The starting design, a 67-residue minibinder, laid two helices and its loops against a largely loop-built face of a DUF2493 domain-containing protein from Actinomycetes.

Target: MRVLITGSRHWTDRATIRDAITAATRAVPASEVTIVHGDCPYGGADLIAADVATELGMRVEAHPADWKRLGKAAGPHRNQLMVDRGADVCLAFPEQGSRGTWDCVRRARTAGIPVTVN

Starting binder: RLPEPPAPFAHLQPGRDPDEFADLLRFSLRYLAMLRGGDPQVSADSSQGKRVLMFLEYAERLARAAQ

A model of the two together, with the target as the first chain:
Amino acid sequence: MRVLITGSRHWTDRATIRDAITAATRAVPASEVTIVHGDCPYGGADLIAADVATELGMRVEAHPADWKRLGKAAGPHRNQLMVDRGADVCLAFPEQGSRGTWDCVRRARTAGIPVTVN
Amino acid sequence: RLPEPPAPFAHLQPGRDPDEFADLLRFSLRYLAMLRGGDPQVSADSSQGKRVLMFLEYAERLARAAQ
């Protein structure tokens, strides 16, 4: 089972992320879950989700953006690559001004990936 | 002359993205305040906490070099 994480780089609420992951994966053994995230350099929801995944015995797949090569286009490009690799569900953790989160949500929905917004 | 950003922040160049730097600094100081206040949702040993503390060290070195 592949769970796509997108969210604010300012997110600190670990409990919300843990609860959302647990709820989405309750029917699947943790060793069969892959948490897919954008490896935001500033942390936020991506790194919290990665830590939660490791703590729960889940697999982690990181997709860092190529900011040096692509500049402002790096985020959207990385979001599309994650969506193209596929996911069974997307968990979104937006905050005010989280345009990158909503970009990923839009791409996931266009690809037919169900999205849970927290 | 100016200290290099650490690897996770290698895309940050002083003076090139001042709004981005200021935003990260505001968040990092808020995170530090949560750590010092004992907020159970944050930890210096978490992946996010390590990134925040790494950024704060870089920001301090940068400020010293500018004096």

The binder's first helix ran past target Arg9, His10 and Thr12 and, with the preceding loop, surrounded target Tyr42. Its second helix met target Leu47, Ile48 and Asp51. Every structure and outcome here was computed, with nothing measured at the bench.

## Step 1: L24M

Binder Leu24, in the first helix, packed against target Tyr42. My read on L24M was a probable gain in predicted affinity, and it became the running best. Methionine kept the contact, while binder Glu20 and Asp23 gained hydrogen bonds to that tyrosine. Its flexibility may have let the neighbors settle around the ring.

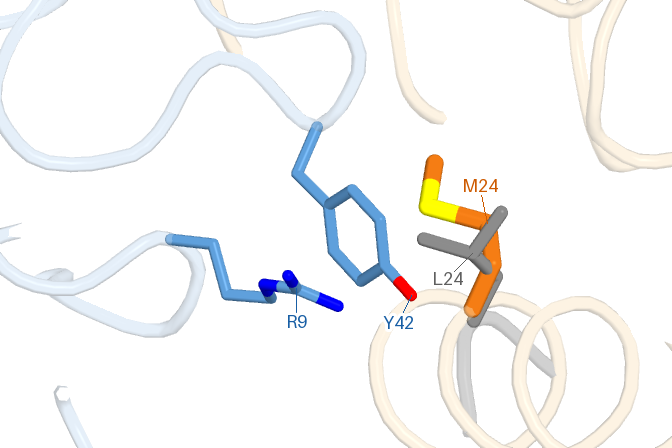
L24M by target Arg9 and Tyr42, with the old side chain gray, the new one orange and target residues blue. Each close-up shows one of several predicted models, with close polar atoms joined by dashes; the text follows the consensus of the predictions, so the two can differ.

## Step 2: F27Y

Binder Phe27, a turn along, rested on target His10 and Thr12. F27Y was likely a wash for predicted binding and was not kept. Tyrosine added a hydrogen bond to the backbone of target Trp11, but the two new bonds to target Tyr42 disappeared, perhaps cancelling the benefit.

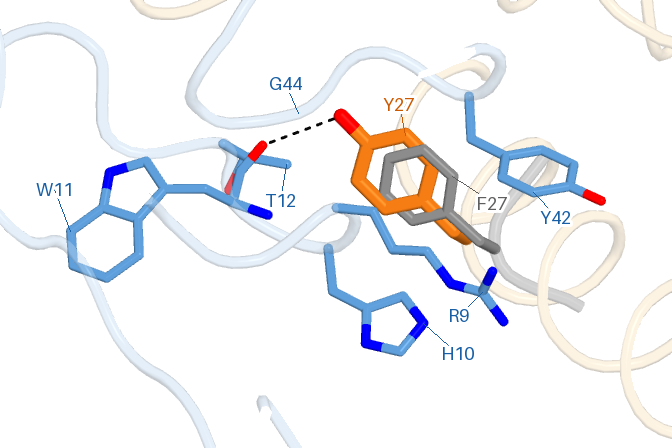
F27Y by target His10, Trp11 and Thr12.

## Step 3: A10E, R26A, S47R

Binder Ala10 and Arg26 had no steady target contacts; Ser47, in the second helix, touched target Leu47 and hydrogen-bonded to target Asp51. Together, the swaps appeared to favor binding in the model, and all were carried forward. Binder Arg47 formed a salt bridge with target Asp51 and hydrogen bonds to target Thr54 and the Ala50 backbone, while the other two remained uninvolved. Arginine's reach and charge offer a plausible explanation, though its contribution was not isolated.

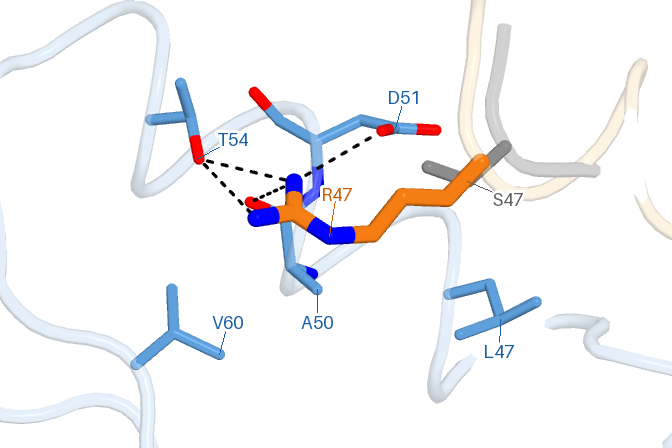
S47R by target Leu47, Ala50, Asp51 and Thr54.

## Step 4: H11M, R30Y, Q48Y

Binder His11 packed against target Pro41 and Trp67, Arg30 bonded to the target's His10 backbone, and Gln48 to its Tyr42 and Gly44 backbone. I read this trio as a probable large loss in predicted affinity, and it was dropped. No reliable pose emerged. Disrupted backbone bonds or crowding could be responsible, but no single swap could be blamed.

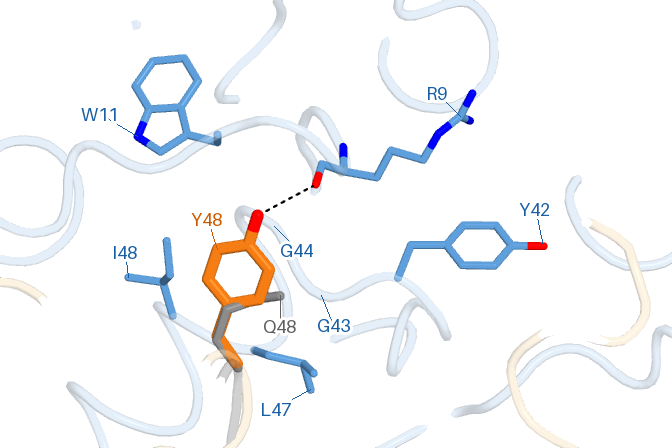
Q48Y by target Tyr42, Gly43, Gly44 and Ile48.

## Step 5: E20K

Binder Glu20, in the first helix, made a salt bridge with target Arg9 and contacted target Tyr42. E20K was likely a draw in the prediction, leaving the running best unchanged. Lysine put like charges together yet kept the backbone bond to the tyrosine, suggesting this salt bridge was dispensable here.

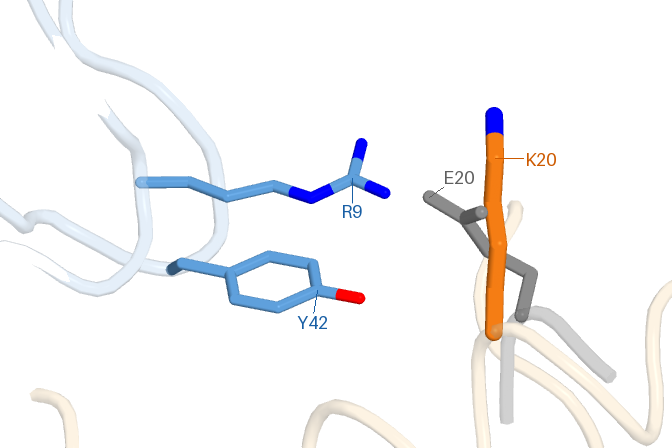
E20K by target Arg9 and Tyr42.

## Step 6: M24I

Binder Met24 lay against target Tyr42. Taken on its own, M24I appeared to disfavor predicted binding strongly, so methionine stayed. Isoleucine still touched the ring, but binder Glu20 and Asp23 each lost a hydrogen bond to it. Those losses had been tolerated in step 2, so they hardly explain the drop.

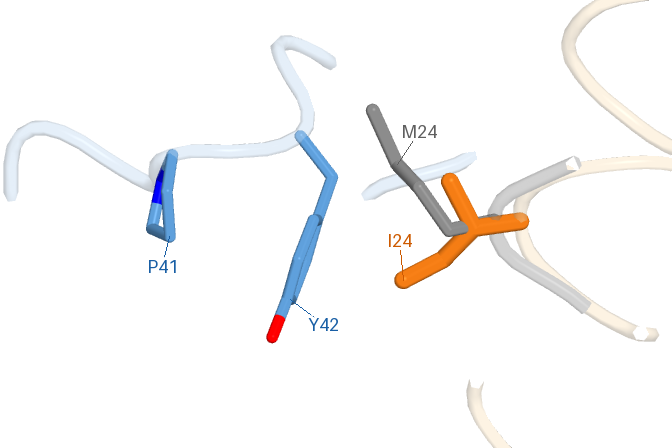
M24I by target Pro41 and Tyr42.

## Step 7: D23V, Q41Y, R47V

Binder Asp23 paired with target Arg9, the loop residue Gln41 bonded to the target's Arg14 and Ala15 backbone, and Arg47 paired with target Asp51. My read was a probable steep fall in computed affinity, and the set was discarded. The model could not place the binder with confidence. Valines cannot form salt bridges, so removing two together may have cost too much.

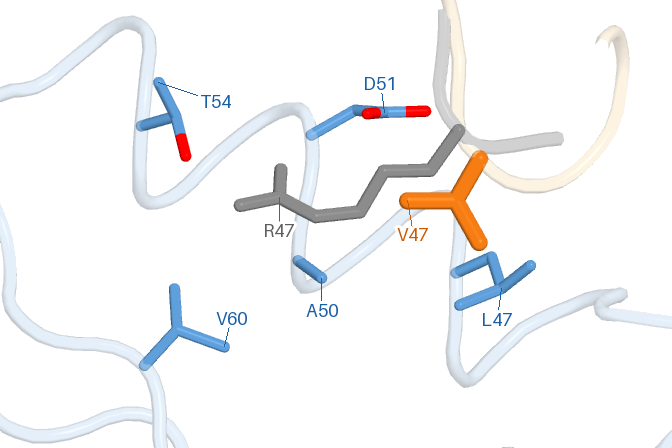
R47V, overlaid on the earlier design's pose, by target Leu47, Asp51 and Thr54.

## Step 8: F27D

Binder Phe27 now touched target Tyr42 as well as His10 and Thr12. F27D was likely a major setback for modelled binding and was not kept. Aspartate hydrogen-bonded to target His10 but lost the other two partners, presumably being too short and polar to cover this patch.

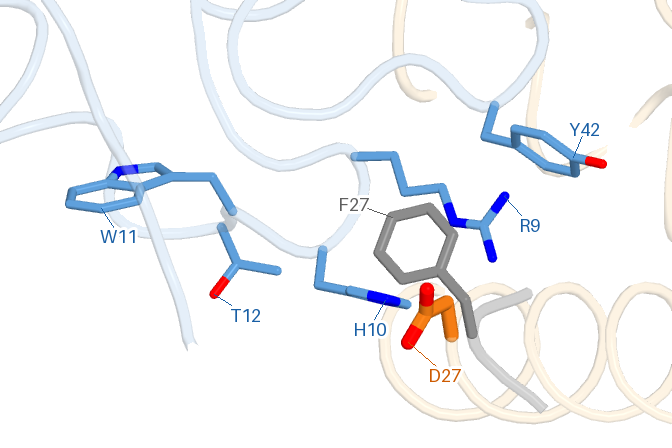
F27D by target His10, Thr12 and Tyr42.

## Step 9: F9Y

Binder Phe9, in the opening loop, packed against target Pro41. By itself, F9Y appeared to weaken predicted binding sharply, and phenylalanine stayed. Tyrosine kept the proline contact without gaining a hydrogen bond, while binder Phe27 and Gln48 lost contacts elsewhere. The hydroxyl may have shifted the pose, but nothing local explained the penalty.

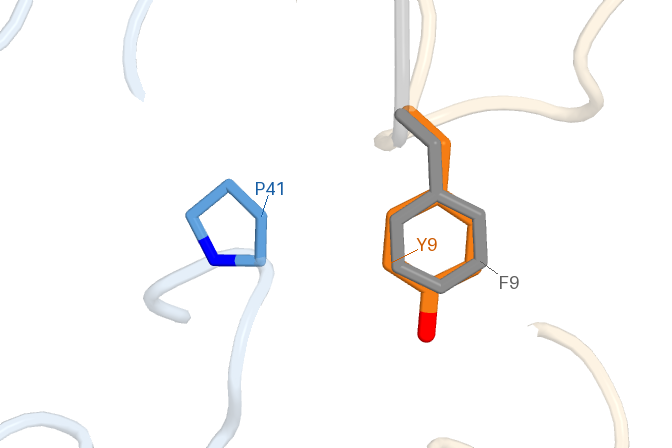
F9Y by target Pro41.

## Step 10: F27N

Binder Phe27 still spanned target His10, Thr12 and Tyr42. I read F27N as a probable large loss in predicted affinity, and it was set aside. Asparagine touched only target His10. Since a neutral residue fared like aspartate, the missing ring seemed more important than charge.

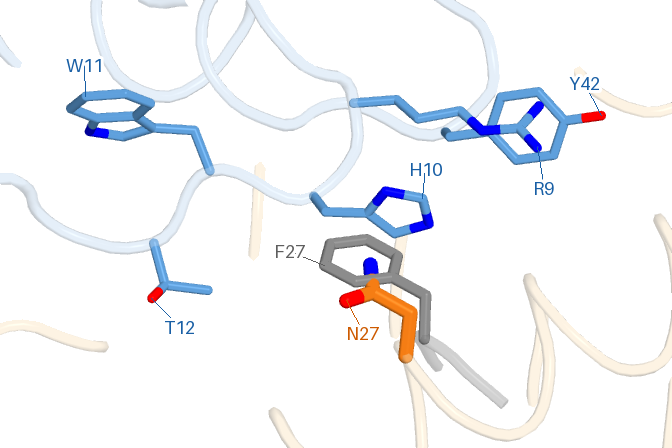
F27N by target His10, Thr12 and Tyr42.

## Step 11: Q41R

Binder Gln41 hydrogen-bonded to the backbone of target Arg14 and Ala15. Q41R was likely a serious setback in the model, so glutamine remained. Arginine found no steady partner, and binder Arg30 and Met34 also lost their contacts. A longer, positive side chain probably fitted poorly beside target Arg14.

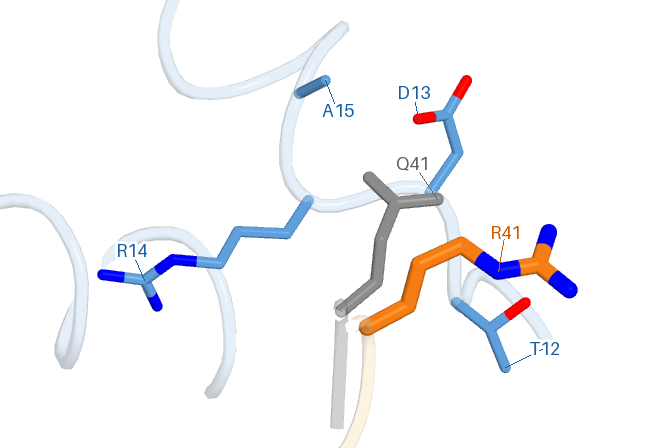
Q41R by target Asp13, Arg14 and Ala15.

## Step 12: Q13E, M24I, F27Y

Binder Gln13, in the opening loop, had no steady contact; Met24 touched target Tyr42, and Phe27 touched target His10, Thr12 and Tyr42. As a group, these swaps appeared to favor predicted binding, giving a new running best. Binder Glu13 stayed uninvolved, Ile24 packed against target Tyr42, and Tyr27 bonded to the target's Trp11 backbone. Neither helix swap had helped alone, so their value apparently depended on their surroundings.

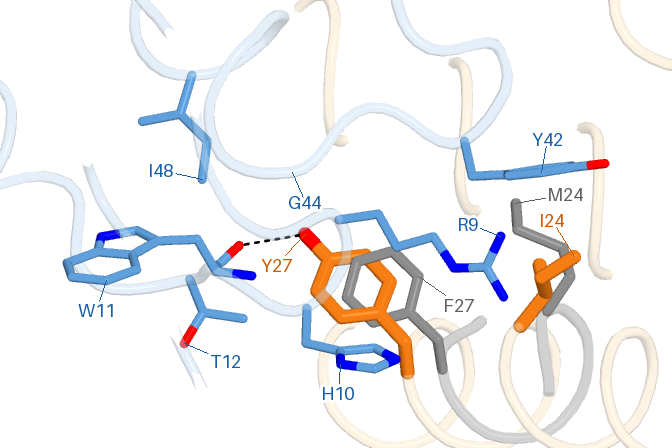
F27Y and M24I by target His10, Trp11, Thr12 and Tyr42.

## Step 13: L12M, E20R, Q41D

Binder Leu12 touched target Tyr42 from the opening loop, Glu20 paired with target Arg9, and Gln41 bonded to the target's Ala15 backbone. My read was a probable heavy loss in computed affinity, and none was retained. Methionine kept its contact, but binder Arg20 faced target Arg9, and Asp41 lost the backbone bond and sat near target Asp13. Given the earlier tolerance of lysine at binder position 20, I suspected the aspartate, without proof.

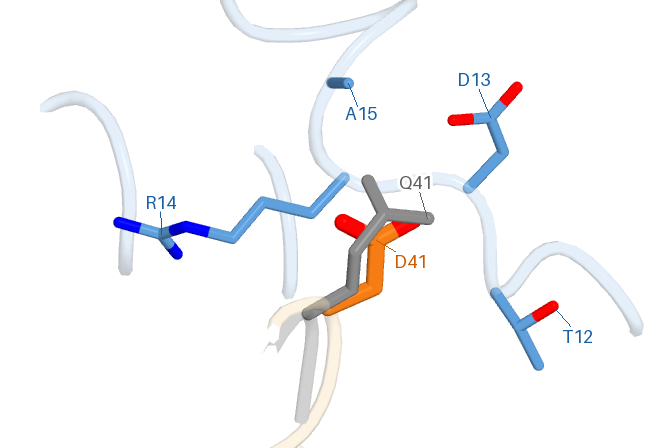
Q41D by target Asp13, Arg14 and Ala15.

## Step 14: R51N

Binder Arg51, in the second helix, bonded to the target's Pro41 backbone and packed against target Pro41, Tyr42 and Leu47. R51N was likely a severe setback for predicted binding and was dropped. No dependable pose remained. Asparagine probably lacked the length to bridge the target's loop and helix.

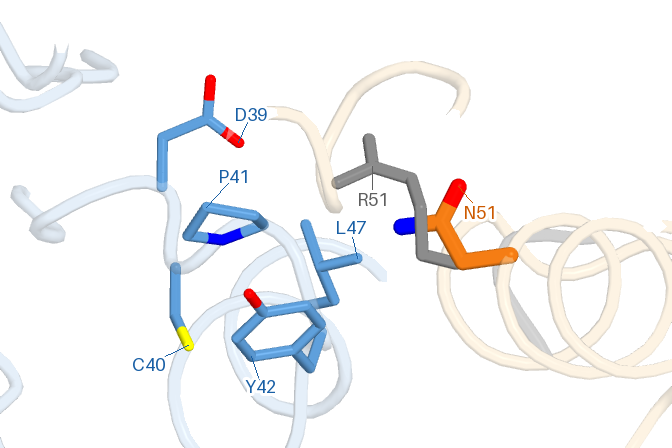
R51N, overlaid on the earlier design's pose, by target Pro41, Tyr42 and Leu47.

## Step 15: Y27F

Binder Tyr27 rested on target His10 and Thr12 and bonded to the target's Trp11 backbone. Taken alone, Y27F appeared to disfavor modelled binding strongly, so tyrosine stayed. The packing survived, but that bond went, along with bonds from binder Arg30 and Gln48. This isolated the hydroxyl, which seemed important alongside binder Ile24, although it had made no difference in the earlier Met24 design.

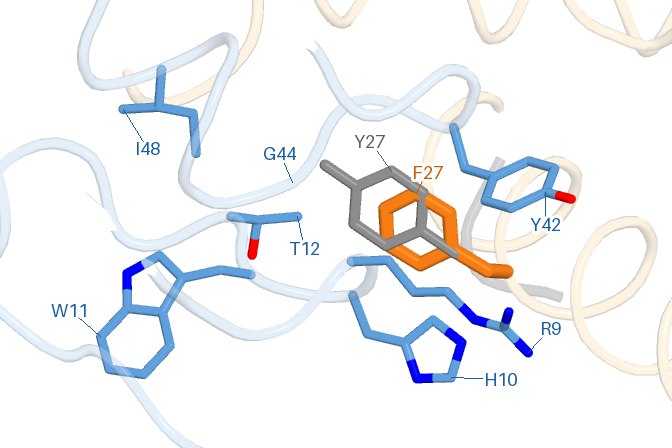
Y27F by target His10, Trp11 and Thr12.

## Step 16: D23N, I24L, Q41E

Binder Asp23 engaged target Arg9 and His10, Ile24 touched target Tyr42, and Gln41 bonded to the target's Ala15 backbone. I read the combination as a probable large drop in predicted affinity, and it was not kept. Binder Asn23 only grazed target His10, Leu24 kept its packing, and Glu41 traded the backbone bond for salt bridges with target Arg14 and Arg18. The new pairs apparently could not offset the losses.

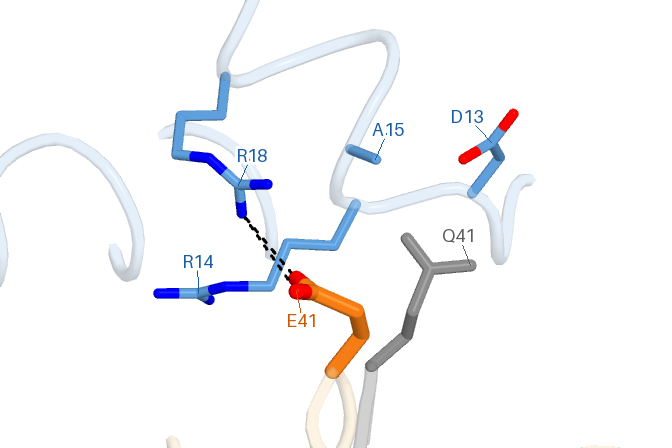
Q41E by target Arg14, Ala15 and Arg18.

## Step 17: I24Y

Binder Ile24 packed against target Tyr42. I24Y was likely a setback in the prediction, and isoleucine stayed. Tyrosine added a bond to that residue's backbone, but binder Arg51 lost its packing against target Pro41 and Tyr42, perhaps displaced by the larger ring.

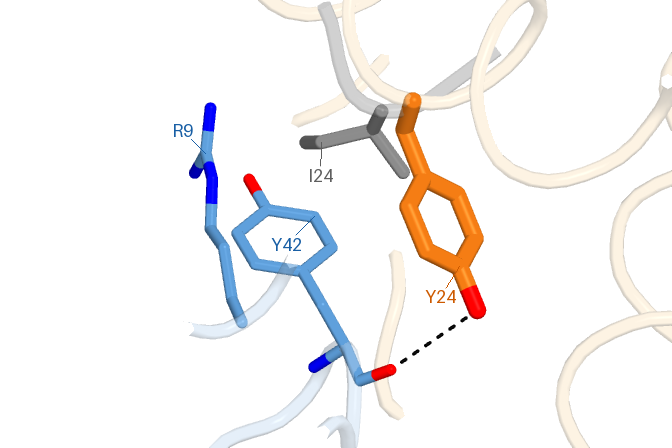
I24Y by target Arg9 and Tyr42.

## The final design

The step 12 design was best overall, with a confidently modelled interface and a predicted affinity far above the start. It carried A10E, Q13E, L24I, R26A, F27Y and S47R.

Final binder: RLPEPPAPFEHLEPGRDPDEFADILAYSLRYLAMLRGGDPQVSADSRQGKRVLMFLEYAERLARAAQ

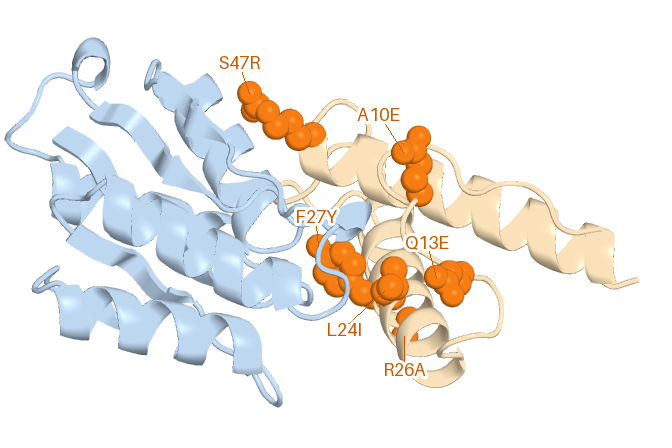
The final complex, target pale blue and binder pale orange, with side chains changed from the start as orange spheres.

## What this target wants

The predictions favor an aromatic ring at binder position 27, over target His10 and Thr12, and specifically tyrosine when position 24 is isoleucine. Around target Pro41 and Tyr42, they favor an aliphatic side chain at binder position 24, phenylalanine at 9 and a long arginine at 51. Binder Gln41 suits the backbone near target Ala15. Binder Arg47 facing target Asp51, Asp23 facing target Arg9, and the backbone-binding Arg30 and Gln48 also look worth keeping, though they were only changed in groups.

The predictions argue against small polar residues at binder positions 27 and 51, tyrosine at 9 or 24, and probably charge at 41. An added hydrogen bond or salt bridge did not reliably improve modelled binding, so each swap is best judged together with its neighbors.